# Designing a minibinder against a Chloroflexota DinB-like protein

The target is a DinB-like domain-containing protein from Chloroflexota.

Target sequence: MEAMMLKETAAYLERIEDLREQISSLLQTLPHEALNWRPDESSDDHAMNSIAVLATHTAGAEHFWIGEVIGGLPTTRDRAAEFETVVGDTAVLLQTLQTVRQQTRTILQTLTQEDLDGVRQAHDRVVPTRWALLHVIDHTALHLGHMQITAQLWQGGQAVNAPRWFQRLK

Starting binder sequence: EPYEPSAPALEAYRRYMAYHTYYDDDDGDSDYDYDDYEDLVLFSDDDGIYVRDNGEVYLILKFR

Predicted structure:
Amino acid sequence: MEAMMLKETAAYLERIEDLREQISSLLQTLPHEALNWRPDESSDDHAMNSIAVLATHTAGAEHFWIGEVIGGLPTTRDRAAEFETVVGDTAVLLQTLQTVRQQTRTILQTLTQEDLDGVRQAHDRVVPTRWALLHVIDHTALHLGHMQITAQLWQGGQAVNAPRWFQRLK
Amino acid sequence: EPYEPSAPALEAYRRYMAYHTYYDDDDGDSDYDYDDYEDLVLFSDDDGIYVRDNGEVYLILKFR
């Protein structure tokens, strides 16, 4: 972490980075055919998301909240397109995660105490900056759980080789 | 033998996932009424992971 970052912001970044690393690790342990698999292929809606969709959507939400809402980046998120994701290679997903990682680190390094205690405009709503950061954390954790369940369903109910929480403490 | 969820369990899980992904207001731009999804929850015990859907409980993943 950068020495100039607020202590509170650094704590949020540490959690976001840990969760994103857990997603990256899961993606790297899966065979490529698991990435686009959906638990019920008979459905023609977006309800039964693949791991590729979930990873792309998670990165998209992080980009939206931290990149666009907090950091003021141009409005470029295409939420609907995230649910159409089909990938040919794990590397595409890992690059997406790396791009948002670098973006998040850059933006959080610039936050002042006034920024953190203040508010931001999200569409036609005003939200606390702190809420948006916490939302990225809980949203990422939720979808990591969904990706883990999806991977286990693909394996026929067996756990994917993922480290337990105590093995992740550094 | 690996556990395979029943068709009703997959439907309940489909509704849960729709609520928490596609229809979720993750970016503050939602057109949906979320009150109808209050009963869609995931939970776990020592035996597996379940979804509760309108008071009915379905096993979707069995631990080994």

All structures and outcomes here are computational predictions of the binding interface, not measurements.

## The strands and central loop

In the binder's first two strands, Leu42 grazes target Ile149 and Ile49 rests against it. Should we expect Leu42Met with Ile49Ala to leave binding intact, or change it?

The prediction changes greatly for the worse, and no reliable pose emerges. Alanine may leave a gap beside Ile149, or the substitutions may unsettle the binder's sheet, but their effects cannot be separated. The starting sequence remains the working design.

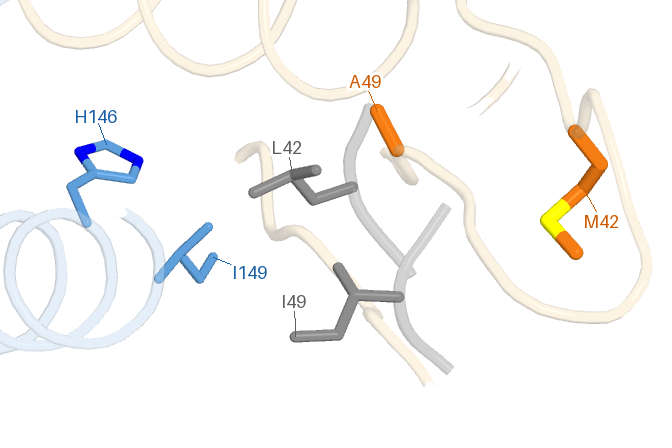
Leu42Met and Ile49Ala, laid onto the earlier pose near target His146 and Ile149, with old side chains gray, new ones orange and target residues blue. Throughout, dashed lines are the polar contacts of just the one model drawn; the text goes by what most predictions agree on, which may be fewer bonds.

Asp29, in the binder's central loop, lies against target His123. What does Asp29Leu do to complex formation?

It is predicted to make little difference, and the variant is set aside. Leucine meets the same histidine, suggesting that this contact needs no charge.

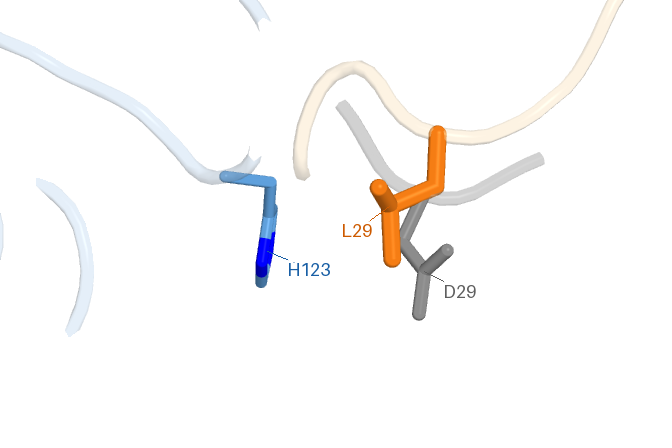
Asp29Leu beside target His123.

Ile60, on the binder's third strand, only brushes target Leu153. Does Ile60Leu improve complementarity?

No, predicted binding is about the same, so isoleucine stays. Leucine sits more snugly against Leu153, but exchanging these similar hydrophobic residues apparently adds little.

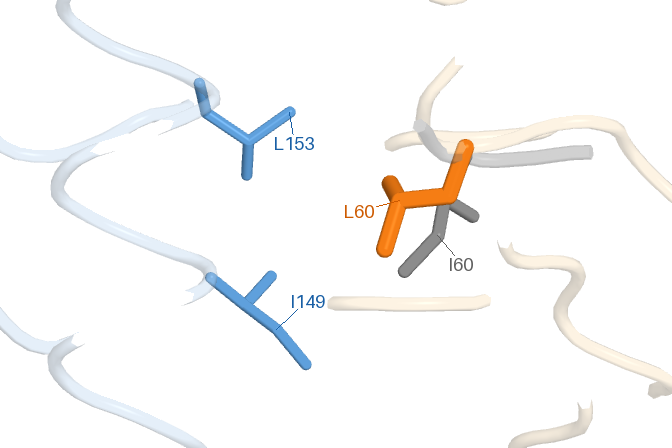
Ile60Leu near target Ile149 and Leu153.

## The helix, loop and chain ends

Leu10, in the binder's helix, skims target Pro39 and Met48, while the backbone of loop residue Gly28 hydrogen-bonds to target Arg125. Is Leu10Phe with Gly28Ser an improvement or a regression?

Neither: it is predicted to perform on par and is not kept. The pose shifts, with Phe10 covering target Pro39, Asp40 and Met48 and Ser28 making no lasting contact. Binder Asp26 also loses its bonds to target Trp65 and Arg79, so gains and losses may cancel.

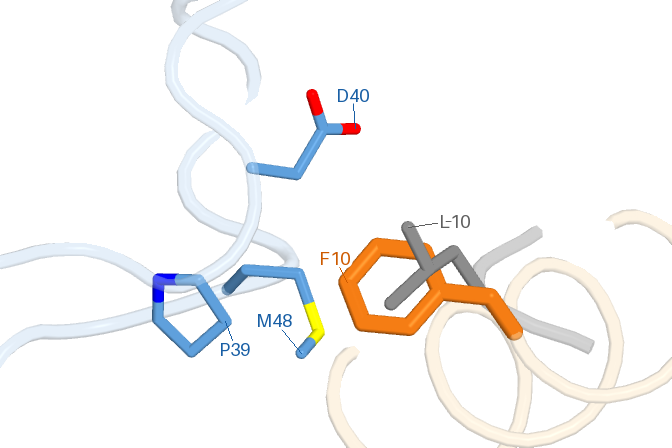
Leu10Phe with target Pro39, Asp40 and Met48.

The binder's last residue, Arg64, leans on target Gln158. Would you agree that Arg64Lys makes a better binder?

Yes, it is predicted to bind better and becomes the working design. Lysine hydrogen-bonds to the backbone of target Gly156. At the binder's other end, Pro2 settles against target Trp37 and Trp154, and Tyr3 forms a backbone hydrogen bond with target Leu153. The gain may come from seating both ends together.

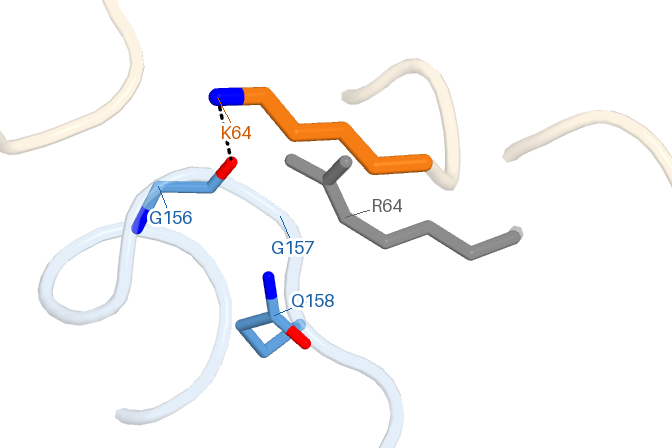
Arg64Lys near target Gly156, Gly157 and Gln158.

In the working design, helix residue Arg14 forms salt bridges with target Asp40 and Asp45 and touches Ala47 and Met48. Loop residue Asp27 meets target Phe64 and bonds through its backbone to His123. Is binding lost with Arg14Asp and Asp27Ala?

Yes, predicted binding declines, and the pair is dropped. Asp14 retains only Ala47, Ala27 retains only the backbone bond, and the Pro2 and Tyr3 contacts disappear. Placing a negative charge beside the target's aspartates is a plausible cause, though it is not isolated.

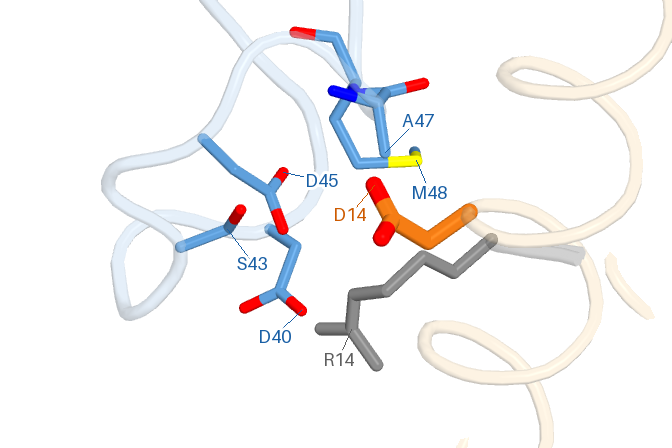
Arg14Asp among target Asp40, Ser43, Asp45, Ala47 and Met48.

Binder Asp27 thus keeps its contacts with target Phe64 and His123. Should we expect Asp27Trp to preserve binding, or alter it?

Binding is predicted to stay about level, and aspartate is retained. Tryptophan lies against both target residues but gives up the backbone bond. The loop seems to have room for a large ring without profiting from it.

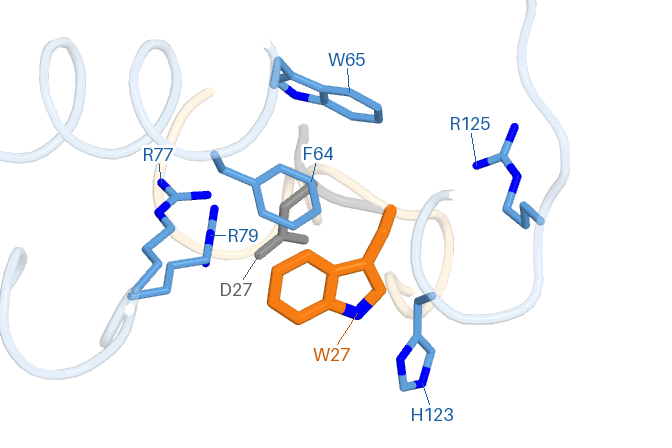
Asp27Trp near target Phe64, Trp65, Arg77, Arg79, His123 and Arg125.

Earlier in that loop, the backbone of binder Asp24 hydrogen-bonds to target Arg79. How does Asp24Thr affect complex formation?

Complex formation is predicted to be disfavoured, so Asp24 stays. Threonine has no persistent target contact, and the Pro2 and Tyr3 contacts are lost. Since the original bond used the backbone, the branched side chain may act by changing the loop's shape.

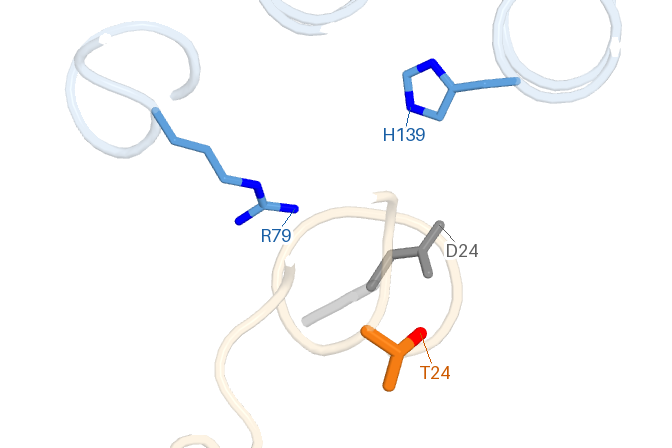
Asp24Thr near target Arg79 and His139.

At the binder's ends, Glu1 lightly touches target Trp154, Gln155 and Gly156, and Phe63 grazes target Gln152 and Gly157. Do Glu1Lys and Phe63Tyr improve the fit?

Yes, predicted binding improves, and both are carried forward. Lys1 remains peripheral, whereas Tyr63 hydrogen-bonds to target Gln152 and rests on Ala159. The added hydroxyl is an appealing explanation, but the charge reversal at position 1 may also contribute.

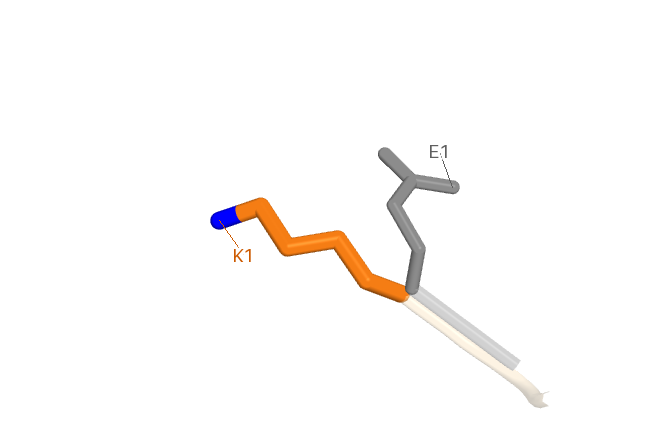
Glu1Lys, with no target residue close enough to be drawn.

## The helix and third strand

Binder Tyr22, at the helix's end, nestles against target His46 and Phe83 and bonds through its backbone to Arg79. Strand residue Leu61 covers target Gln152, Leu153 and Gly157. Is Tyr22Phe with Leu61Glu a step forward or back?

It is predicted to be a large step back and is discarded. Phe22 keeps tyrosine's contacts. Glu61 touches target Leu153, Gly156 and Gly157 but leaves Gln152, and the Pro2 and Tyr3 contacts go. Suspicion falls on the charge placed against a leucine, although both substitutions are present.

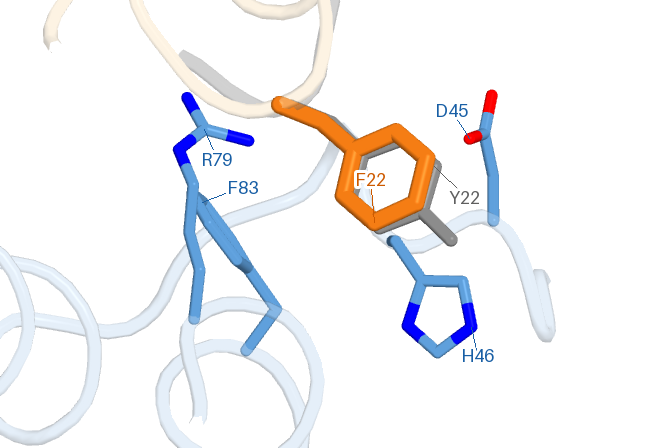
Tyr22Phe with target Asp45, His46, Arg79 and Phe83.

With binder Leu61 still spanning target Gln152, Leu153 and Gly157, would you accept the claim that Leu61Thr alone binds better?

No, it is predicted to bind far worse, and leucine stays. Threonine reaches Leu153 and Gly157 but not Gln152. Both replacements at position 61 are more polar and lose that contact, suggesting that this site needs leucine's hydrophobic bulk and shape.

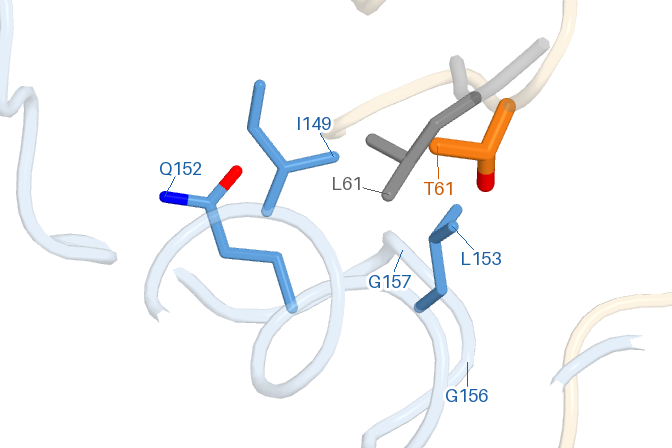
Leu61Thr near target Ile149, Gln152, Leu153, Gly156 and Gly157.

His20, in the binder's helix, makes only glancing contact with target Leu142, His143 and His146. Does His20Ile cost any binding?

Yes, predicted binding falls, so histidine remains. Isoleucine fits against Leu142 and His146, but binder Arg14 and Ala18 leave target Ala47, and binder Thr21 loses its hydrogen bond to target Asn49. Closer local packing may nudge the rest of the helix out of place.

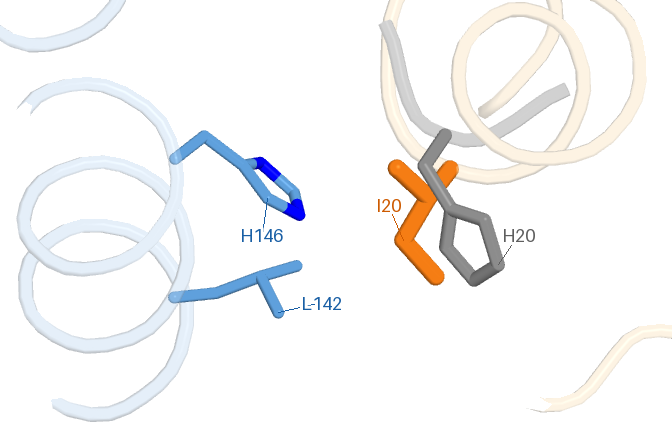
His20Ile beside target Leu142 and His146.

Binder Tyr3 bonds to the backbone of target Leu153 and touches Gly156. Binder Arg14 pairs with target Asp45 and contacts Ala47 and Met48, while binder Lys64 only skims target Gly157 in this model. Should Tyr3Trp, Arg14His and Lys64Asn together leave binding intact, or change it?

They change the prediction sharply for the worse, and none is kept. Trp3 loses the backbone bond, Asn64 has no stable contact, and binder Pro2 leaves the target's tryptophans. His14 holds Asp45 by a hydrogen bond instead of a salt bridge. Several anchors appear to weaken at once, so no single substitution can be blamed.

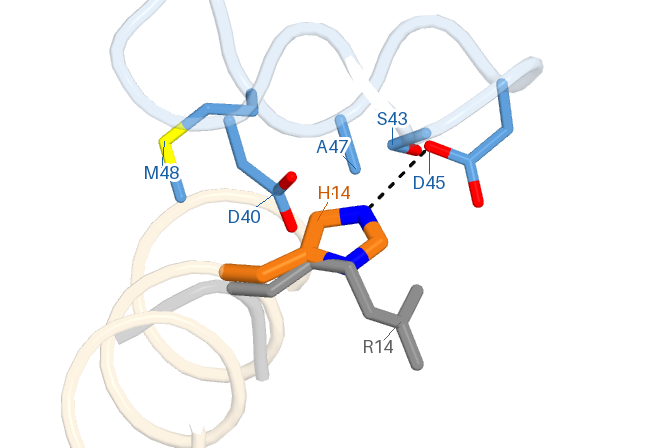
Arg14His among target Asp40, Ser43, Asp45, Ala47 and Met48.

Binder Leu10 now rests on target Asp40, and binder Asp27 touches target Phe64 and forms a salt bridge with Arg77. What do Leu10Val and Asp27Phe do to complex formation?

They are predicted to disfavour it and are rejected. Val10 still meets Asp40, while Phe27 trades the salt bridge for contacts with target Trp65, Ala122, His123, Arg125, Val127 and Trp131. Tryptophan was tolerated at position 27 earlier, so an aromatic ring alone is no explanation, and the contacts leave the cause unclear.

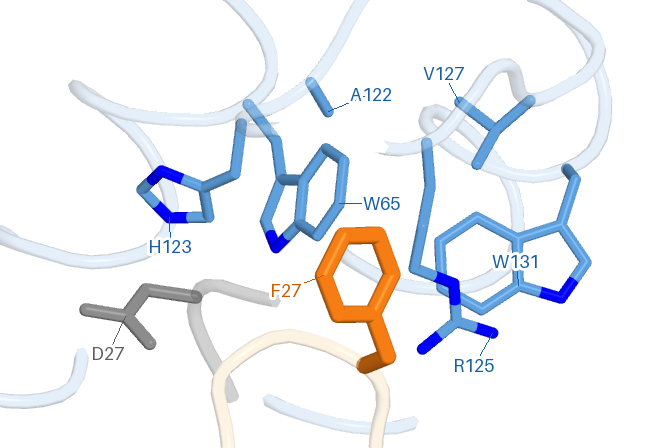
Asp27Phe, with the old binder laid onto the new pose, near target Trp65, Ala122, His123, Arg125, Val127 and Trp131.

Along the binder's helix, Tyr13 lies against target Met48 and Leu153, and Ala18 against target Ala47. Do Tyr13Phe and Ala18Leu improve complementarity?

Yes, binding is predicted to improve, and both join the working design. Each keeps the same partners, although binder Thr21 loses its bond to target Asn49. More hydrophobic side chains probably suit these nonpolar neighbours, but their individual shares are unknown.

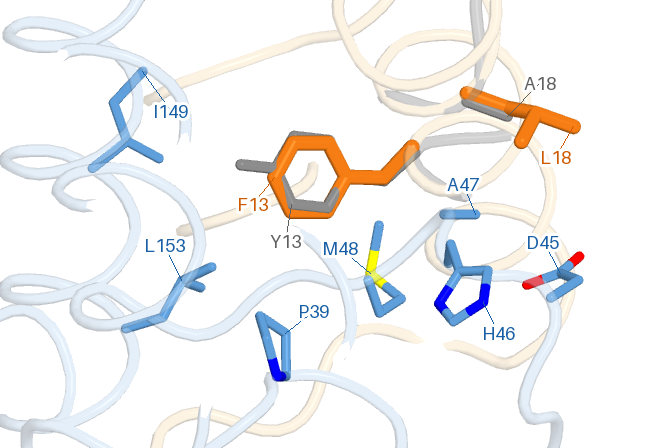
Tyr13Phe and Ala18Leu near target Pro39, Asp45, His46, Ala47, Met48, Ile149 and Leu153.

## The helix end, central loop and tail

Binder Tyr22 still contacts target His46, Phe83 and Arg79. Binder Asp26 hydrogen-bonds to target His57, Trp65 and His139 and forms salt bridges with Arg77 and Arg79. Binder Tyr63 only brushes target Gln152 and Gly157 in this model. Is combining Tyr22His, Asp26Pro and Tyr63Asp an advance or a setback?

It is a predicted advance, and all three are adopted. His22 keeps its packing and hydrogen-bonds to Arg79 and the backbone of His46. Pro26 lies against target Trp65, Trp131 and His135, and Asp63 hydrogen-bonds to Gln152. Binder Asp25 and Asp27 pair with Arg79 and Arg77 respectively, which may compensate for the removed charge.

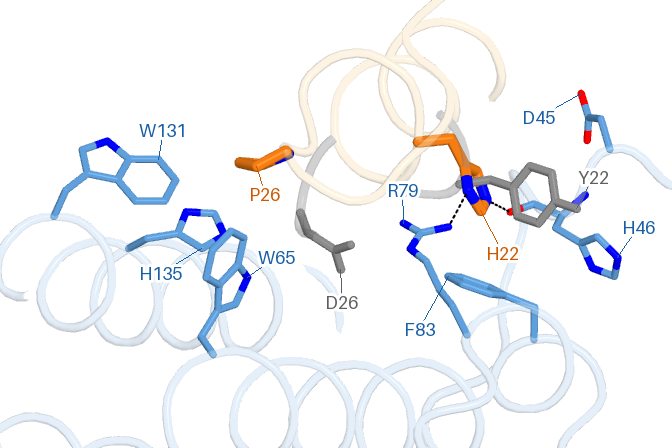
Asp26Pro and Tyr22His near target Asp45, His46, Trp65, Arg79, Phe83, Trp131 and His135.

Binder Asp63 now hydrogen-bonds to target Gln152. Would you agree that Asp63Val gives a better binder?

No, it is predicted to bind worse, so aspartate stays. Valine makes no sustained contact, and binder His22 loses its bond to target Arg79. Tyrosine and aspartate can both hydrogen-bond to Gln152, whereas phenylalanine and valine side chains cannot, suggesting that a polar group helps here.

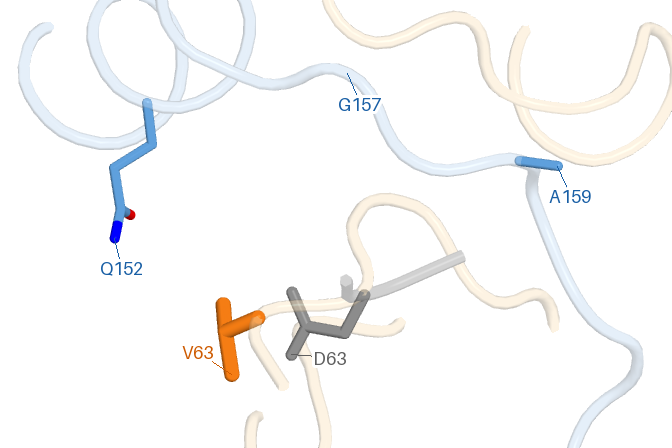
Asp63Val near target Gln152, Gly157 and Ala159.

Binder Pro26 sits against target Trp65, Trp131 and His135. Is binding lost with the reversion Pro26Asp?

Yes, predicted binding declines, and proline is retained. Aspartate hydrogen-bonds to Trp65 and touches target His135 and His139, but leaves Trp131 and does not recover its earlier salt bridges. This single substitution supports proline's value in the present loop, probably because its ring suits aromatic neighbours and stiffens the backbone.

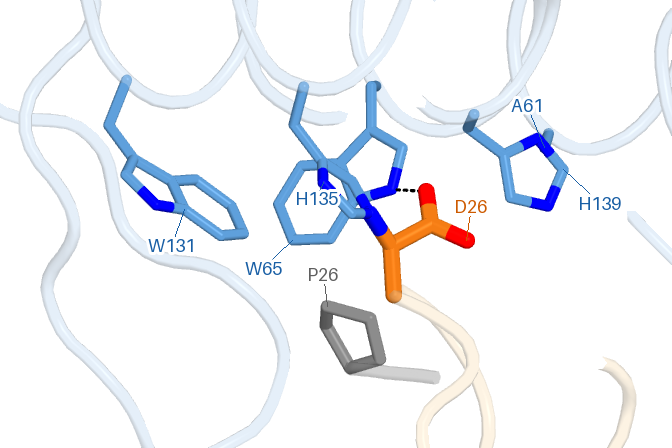
Pro26Asp near target Ala61, Trp65, Trp131, His135 and His139.

## What the target wants from a binder

The best design carries Glu1Lys, Tyr13Phe, Ala18Leu, Tyr22His, Asp26Pro, Phe63Asp and Arg64Lys relative to the start. It is predicted to bind far better, with a confidently modelled interface.

Final binder sequence: KPYEPSAPALEAFRRYMLYHTHYDDPDGDSDYDYDDYEDLVLFSDDDGIYVRDNGEVYLILKDK

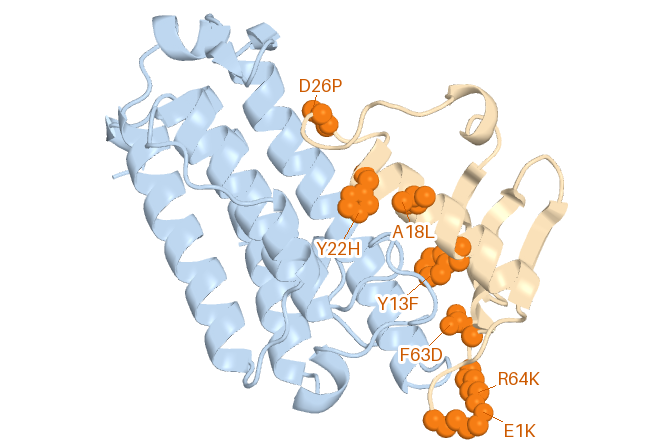
The final complex, with the target pale blue, the binder pale orange and side chains that differ from the start as orange spheres.

Along the binder's helix, the predictions favor hydrophobic Phe13, Met17 and Leu18 against target Ala47 and Met48, with positive Arg14 beside target Asp45. Binder Tyr16 hydrogen-bonds to target His146, while Thr21 and the polar ring of His22 engage target Arg79 and Phe83. In the central loop, they favor Pro26 against the target's tryptophans, flanked by acidic Asp25 and Asp27 facing its arginines.

On the strands, they favor hydrophobic Leu42 and Ile49 at target Ile149, and especially Leu61 at target Gln152 and Leu153. At the chain ends, they favor Pro2 against target Trp37 and Trp154, Tyr3 along target Leu153, a hydrogen-bonding side chain at 63 and lysine at 64.

The clearest things to avoid are threonine at binder positions 24 or 61, isoleucine at 20, valine at 63 and, in the final loop, aspartate at 26. Acidic residues at 14 or 61 and alanine at 49 are also suspect, though tried only in combinations. Extra packing alone, as at positions 20 and 60, brings no predicted gain.